User: The target is COX assembly mitochondrial protein from Cyanidiococcus yangmingshanensis: MATGAPAPDSELDPELDPELTNLAELQVIERMRKAAFAKCEEQVQAYVACTRERTVSVIWACRSLLHSLNECVRQYTGAEDHRLHRIEYAKDHPSAVKSWNRASEPQTRP

The starting minibinder has 92 residues: DESEEKKREIRKIVAQIAEAAEELVQALKKAKDDDDDDEEDEEIEIIADLILFMIKQLKKIMASGPLSEEDLIEALKFLLIIVLLLFLALDQ

Folding the sequences together gives this model.
Amino acid sequence: MATGAPAPDSELDPELDPELTNLAELQVIERMRKAAFAKCEEQVQAYVACTRERTVSVIWACRSLLHSLNECVRQYTGAEDHRLHRIEYAKDHPSAVKSWNRASEPQTRP
Amino acid sequence: DESEEKKREIRKIVAQIAEAAEELVQALKKAKDDDDDDEEDEEIEIIADLILFMIKQLKKIMASGPLSEEDLIEALKFLLIIVLLLFLALDQ
Repeated sequence: MATGAPAPDSELDPELDPELTNLAELQVIERMRKAAFAKCEEQVQAYVACTRERTVSVIWACRSLLHSLNECVRQYTGAEDHRLHRIEYAKDHPSAVKSWNRASEPQTRP
Repeated sequence: DESEEKKREIRKIVAQIAEAAEELVQALKKAKDDDDDDEEDEEIEIIADLILFMIKQLKKIMASGPLSEEDLIEALKFLLIIVLLLFLALDQ
């Protein structure tokens, strides 16, 4: 049987990765970063709490909390997160998809 | 009465500065997207997102009903931190 039906292969195949237009890629990155930032709300609140006690010294006194927030955001902006956000975007915007690629092609070296 | 008029003027000025800061942050993020091969750009993106978060908090303070003097002082503190973070981001 041919599998010409809508997208069950792309939803079930973790190796598929849509190639999007350049504008769509910018939107995906923004959505991914926004979602990651929202998941790091505890670190944001810790930074804000640190700033409440300070004014001018905030730049250096709260800097470790800024780095902790950056590390938290990096947890949610990895290659797999980026791929999942591309897939979700492609489902919402099929016209933005240039092609569906396979990530399972052999990667030998950077 | 004069105190209320001053509070309205401060509210207007704070709102204008908050909008200007938001526009500057959006321009900064757009400019950094064009040059995306620098690790400092990653830190600048976090700073920009923090500024946008703090602008949202500032807008909540300014939009809440009666403005006490404590609310205005807190709003001015957020503004100061926003400005300092903008300097940090632009100095990169």

What is the site like?

Expert: It is mostly helical. The target offers hydrophobic side chains such as Phe37, Tyr47, Leu66 and Leu69, alongside polar ones such as Arg33, Asn70 and Arg74. All structures and binding outcomes here are computed, not measured.

User: Evaluate I46P+I47V+L88M, in binder helices 2 and 3: better, worse or equivalent?

Expert: The starting binder has no reliable placement on the target, so its contacts are unknown. This design is predicted to be worse and also lacks one. Proline may disrupt helix 2, but its effect is not isolated.

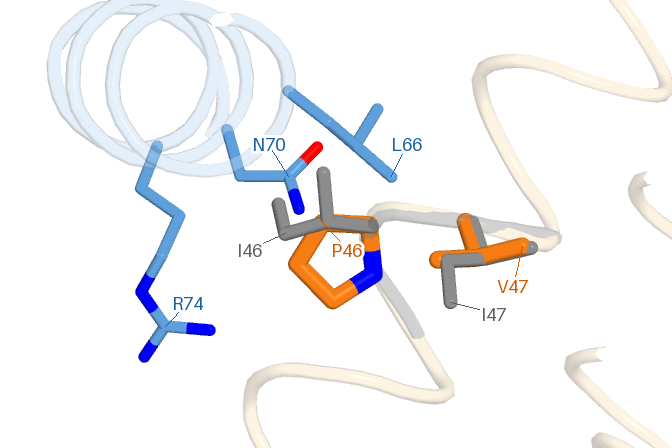
I46P+I47V near target Leu66, Asn70 and Arg74, with the old binder overlaid on the new pose, old side chains gray, new ones orange and target residues blue. Dashes in these pictures mark polar contacts in a single prediction; the text goes by what most predictions agree on, which may be fewer bonds.

User: What happens to binding with L84R, in helix 3?

Expert: It is predicted to deteriorate. No dependable contacts explain this, though a charge may be unwelcome in place of leucine.

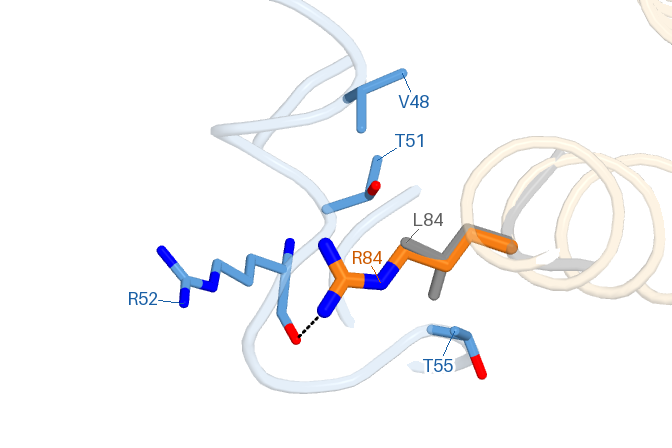
L84R near target Thr51, Arg52 and Thr55, with the old binder overlaid.

User: Would you expect F53L, in helix 2, to loosen the binder's hold?

Expert: Yes, the modelled hold loosens. The pose remains uncertain, but the aromatic ring may supply something leucine cannot.

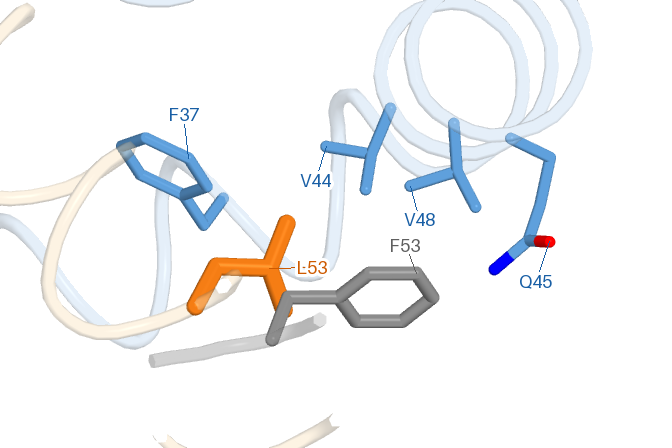
F53L near target Phe37, Val44 and Gln45.

User: Would it bind better or worse after E45R, in helix 2?

Expert: Neither, predicted binding is similar. Reversing the charge leaves the placement unresolved, and the starting design remains the incumbent.

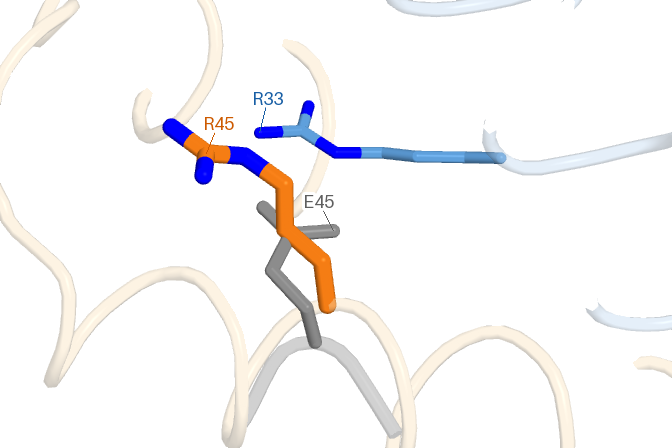
E45R near target Arg33.

User: Is L85V, in helix 3, a neutral substitution?

Expert: No, it is predicted to be detrimental. Valine is shorter and less suited to helices, although there are no trustworthy contacts to confirm either explanation.

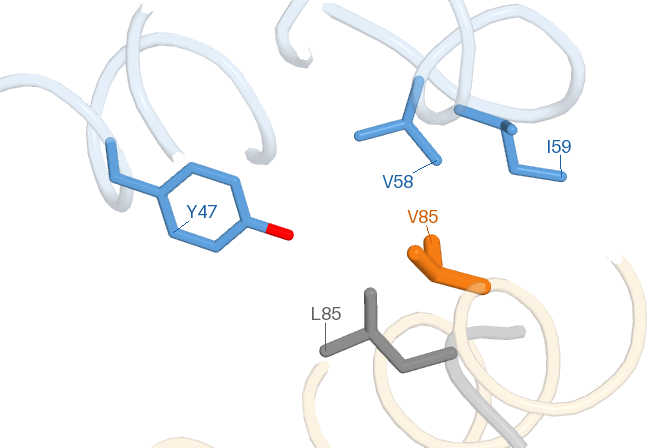
L85V near target Tyr47, Val58 and Ile59, with the old binder overlaid.

User: Is I46R+L50A+I81A, across helices 2 and 3, bad news?

Expert: Yes, computed binding worsens, still without a settled pose. Losing three large hydrophobic side chains may be costly, but no single substitution can be blamed.

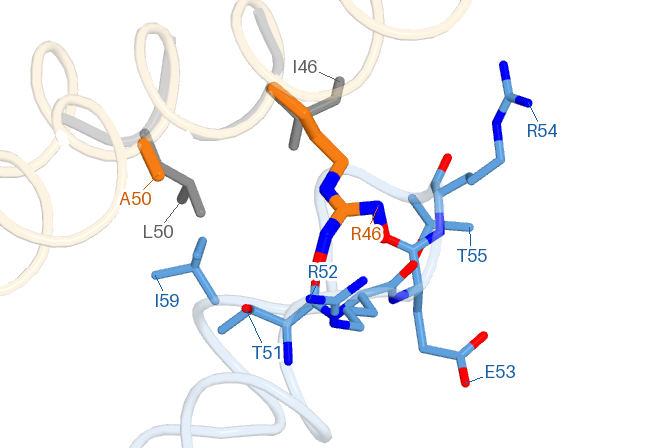
I46R+L50A near target Arg52, Arg54 and Thr55, with the old binder overlaid.

User: Evaluate L85M: better, worse or equivalent?

Expert: Worse in the prediction, with placement still unclear. Since flexible methionine and short valine both lose, leucine's particular shape may matter.

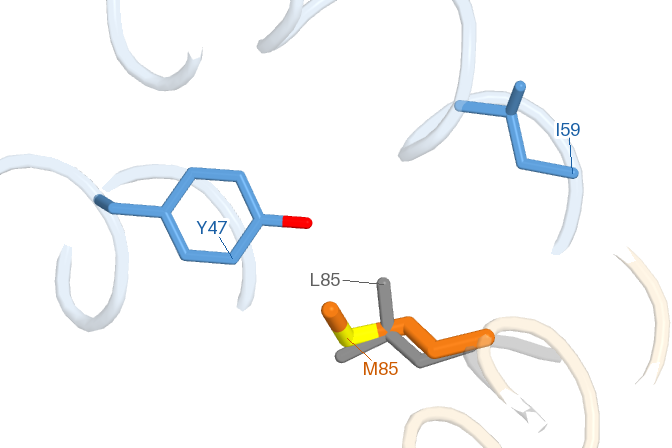
L85M near target Tyr47 and Ile59.

User: What happens when helices 2 and 3 carry D49N+F53L+L84N?

Expert: Binding is expected to deteriorate, and no reliable contacts show why. F53L already loses alone, so the asparagines cannot be judged separately.

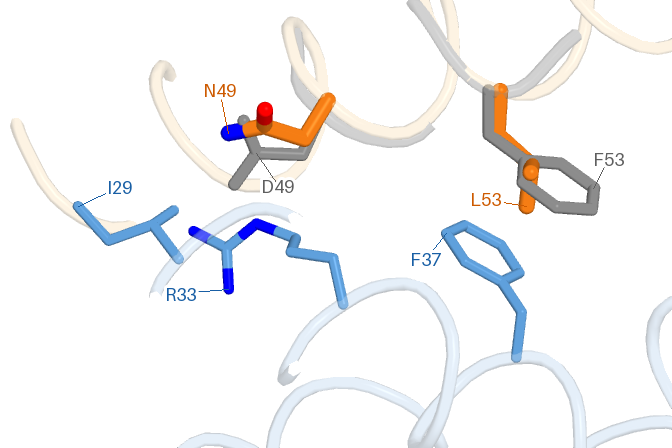
D49N+F53L near target Ile29, Arg33 and Phe37, with the old binder overlaid.

User: Would you expect E45L to loosen the hold?

Expert: No, the predicted hold tightens, and this design becomes the incumbent. A credible pose appears, with binder Leu45 against target Arg33. Arginine has a hydrocarbon stem beneath its charged tip, which may explain why leucine does better here than either charged residue.

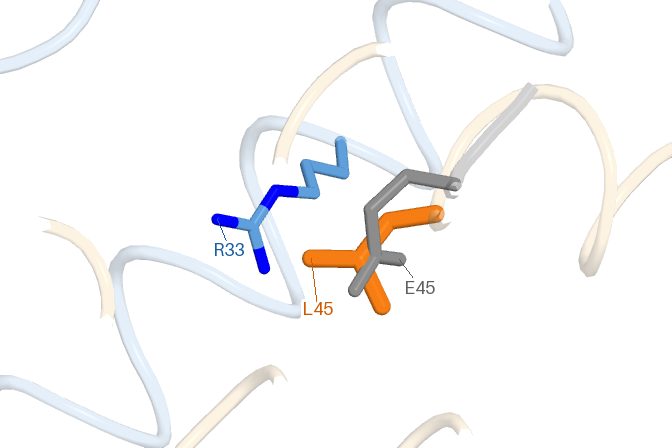
E45L near target Arg33.

User: Would it bind better or worse after E39L, in helix 2?

Expert: Binder Glu39 rests against target Arg74. Predicted binding is similar with leucine, so the incumbent stays. Leu39 finds no lasting partner, while binder Ile47 gains target Leu66 and binder Leu80 loses target Thr55. These shifts may cancel out.

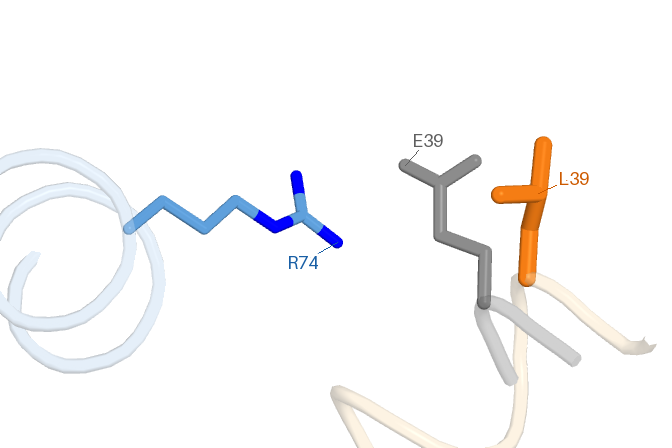
E39L near target Arg74.

User: Is L85I neutral?

Expert: Binder Leu85 lies against target Tyr47. Replacing it is predicted to be highly detrimental, and the binder no longer docks convincingly. Isoleucine has the same size but branches nearer the backbone. Together with valine and methionine, this suggests that hydrophobicity without the matching shape is insufficient.

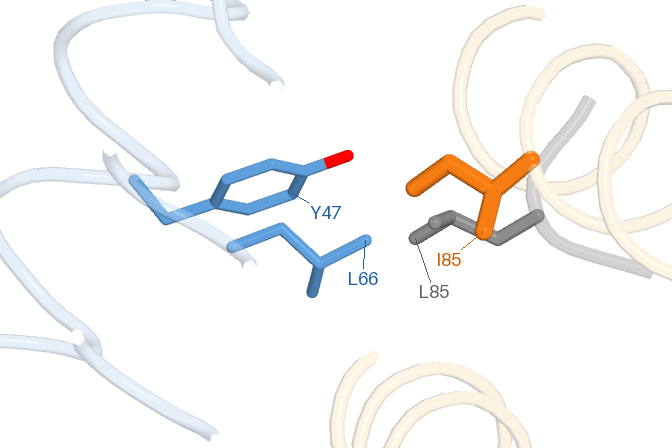
L85I near target Tyr47 and Leu66.

User: Is D36Q bad news?

Expert: Binder Asp36 sits in a loop with no consistent target contact. The prediction is neither good nor bad, so aspartate stays. Gln36 is equally unengaged, which probably explains the indifference.

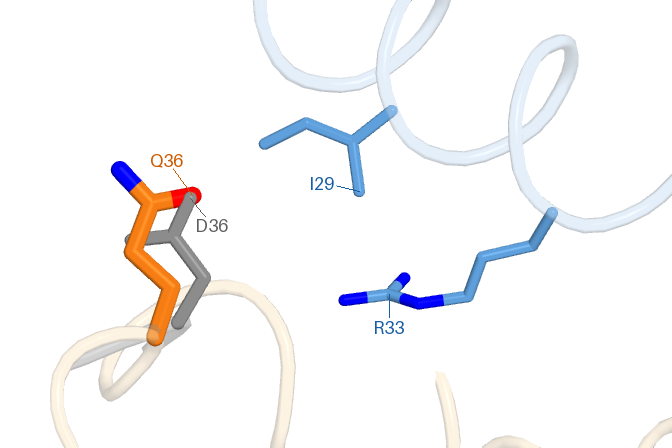
D36Q near target Ile29 and Arg33.

User: Evaluate E43Y, in helix 2: better, worse or equivalent?

Expert: Binder Glu43 only grazes target Asn70 and Arg74. The design is a better binder in the prediction and becomes the incumbent. Tyr43 settles against target Leu66 and Asn70, although binder Leu80 loses target Thr55. The broad ring probably covers surface that glutamate leaves unused.

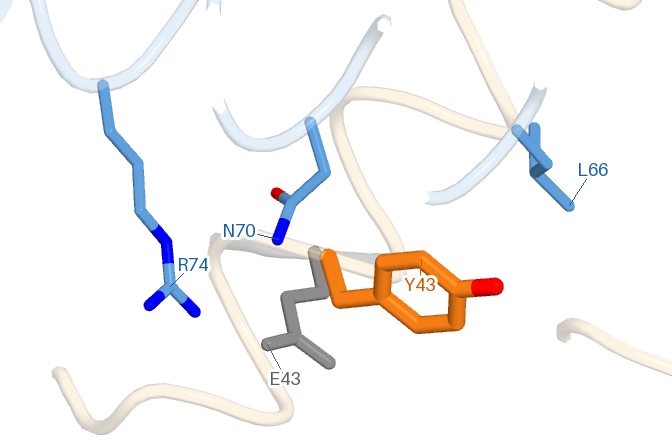
E43Y near target Leu66, Asn70 and Arg74.

User: What happens to binding with I46T, in helix 2?

Expert: Binder Ile46 contacts target Leu69, Asn70 and Val73. Predicted binding improves greatly, and the substitution is carried forward. Thr46 still meets Leu69 and Asn70, and now hydrogen-bonds to target Arg33 and Asn70. Its methyl and hydroxyl groups probably suit this partly polar patch.

Elsewhere, binder Tyr43 gains target His67 and binder Leu85 gains target Leu66. Binder Asp33 loses its salt bridge to target Arg33, and binder Ile81 leaves target Val58.

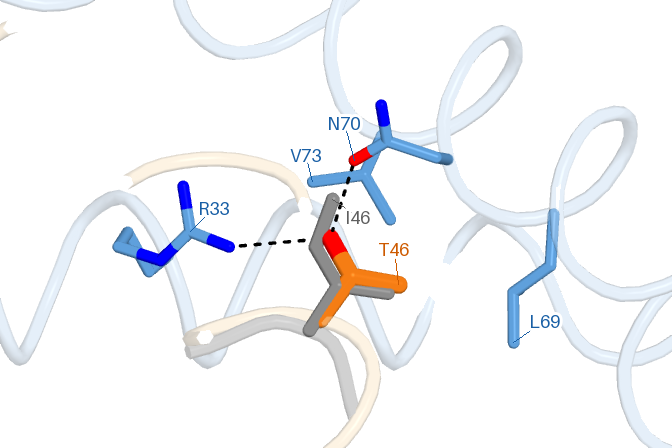
I46T near target Arg33, Leu69, Asn70 and Val73.

User: Would you expect G65P to loosen the hold?

Expert: Binder Gly65 is a loop residue without a steady target partner. The modelled hold is about the same, so the incumbent stands. Pro65 has no partner either, and although binder Ile81 regains target Val58, restricting this loop seems to matter little.

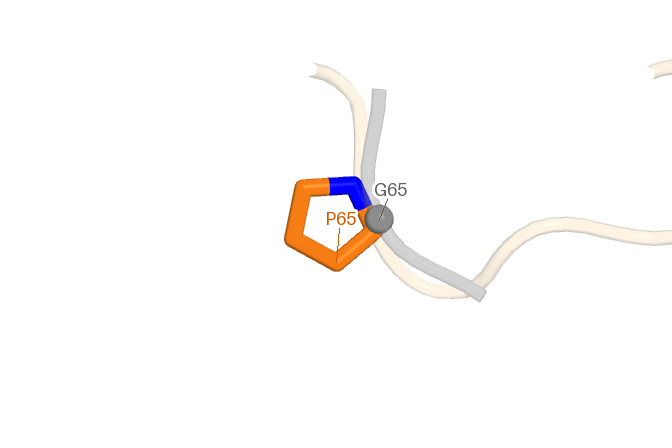
G65P, with no target residue close enough to draw.

User: Would it bind better or worse after E42D, in helix 2?

Expert: Binder Glu42 forms a salt bridge with target Arg74. Computed binding is similar, so glutamate stays. Asp42 pairs with both target Arg33 and Arg74, and the contacts do not explain why that brings no gain.

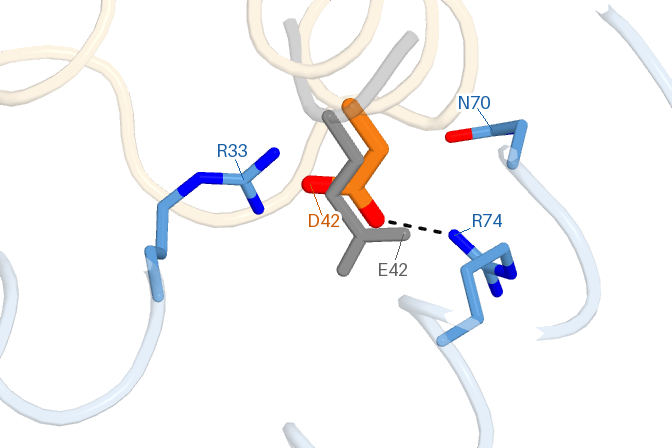
E42D near target Arg33, Asn70 and Arg74.

User: Is D33M+F53Y+K77H, one substitution in each helix, neutral?

Expert: Binder Asp33 skims target Leu26, binder Phe53 rests on target Phe37 and Val44, and binder Lys77 brushes target Arg52 and Thr55. The combination is predicted to be beneficial and becomes the incumbent.

Met33 nestles against target Leu26, Ile29 and Glu30. Tyr53 keeps the ring contacts and adds a hydrogen bond to target Gln45, while His77 makes one to the backbone of target Thr51. Binder Leu80 and Ile81 regain target Thr55 and Val58 respectively, and binder Leu85 loses target Ile59. Added packing and hydrogen bonding could both help, but the credit cannot be divided.

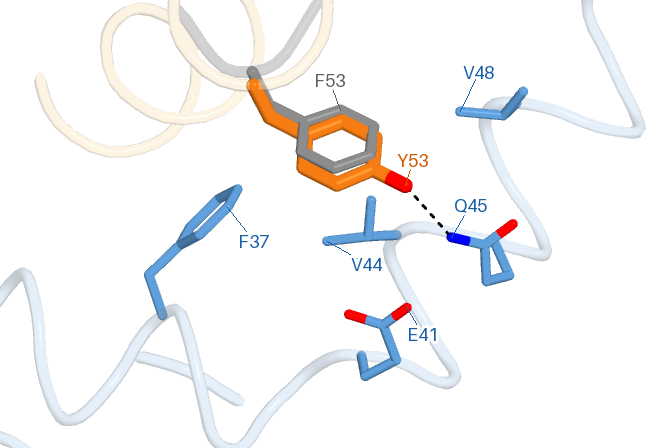
F53Y near target Phe37, Val44 and Gln45.

User: Is M33L+L50K+H77N, again one per helix, bad news?

Expert: Binder Met33 and His77 make the contacts just described, and binder Leu50 sits against target Phe37, Tyr47 and Leu69. The prediction is very bad news, and the incumbent stays. No dependable pose survives. Burying lysine's charge in that hydrophobic patch is a likely cause, though the other substitutions may contribute.

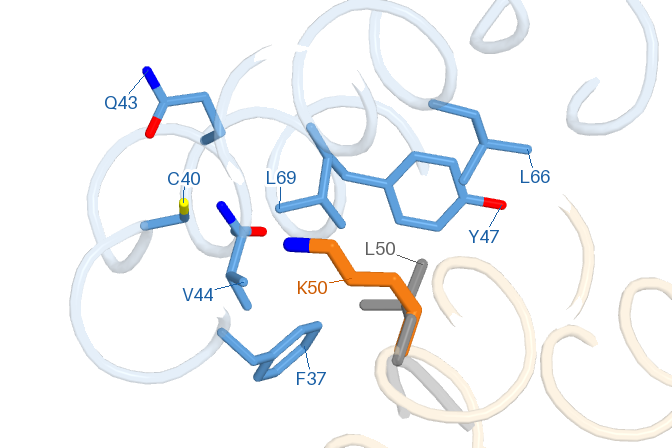
L50K, laid onto the earlier design's pose, near target Phe37, Tyr47 and Leu69.

User: Which design is best overall, and what does this target want?

Expert: The best carries D33M+E43Y+E45L+I46T+F53Y+K77H. Its interface is confidently modelled, and its predicted binding is far better than the start's.

Its sequence is: DESEEKKREIRKIVAQIAEAAEELVQALKKAKMDDDDDEEDEYILTIADLILYMIKQLKKIMASGPLSEEDLIEALHFLLIIVLLLFLALDQ

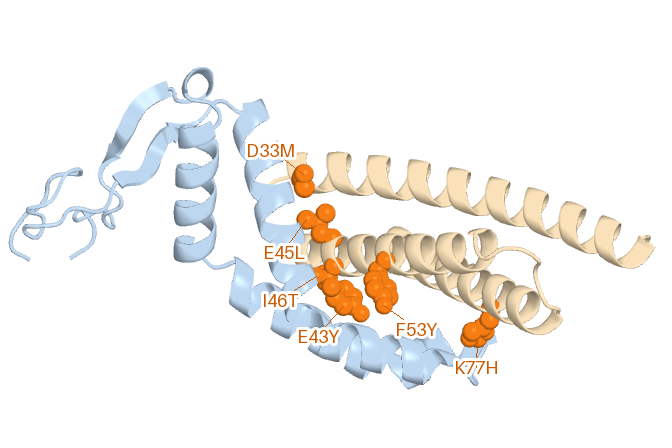
The final complex, with the target pale blue, the binder pale orange and side chains that differ from the start as orange spheres.

The predictions favor an interface centred on binder helix 2. Single substitutions support leucine at 45 against target Arg33, tyrosine at 43 over target Leu66, His67 and Asn70, and especially threonine at 46, hydrogen-bonding to target Arg33 and Asn70. Hydrophobic Leu50 and an aromatic ring at binder position 53 cover the area around target Phe37, while either acidic residue at binder position 42 pairs with target Arg74.

On helix 3, they favor leucine specifically at 85, against target Tyr47 and Leu66, and keeping binder Leu84 against target Ile59. Binder Met33, Tyr53 and His77 extend the interface, but are supported only as a set.

The predictions argue against valine, methionine or isoleucine at binder position 85, arginine at 84 and leucine at 53. Less certainly, since they appear only in combinations, they disfavor proline or arginine at 46 and alanine or lysine at 50.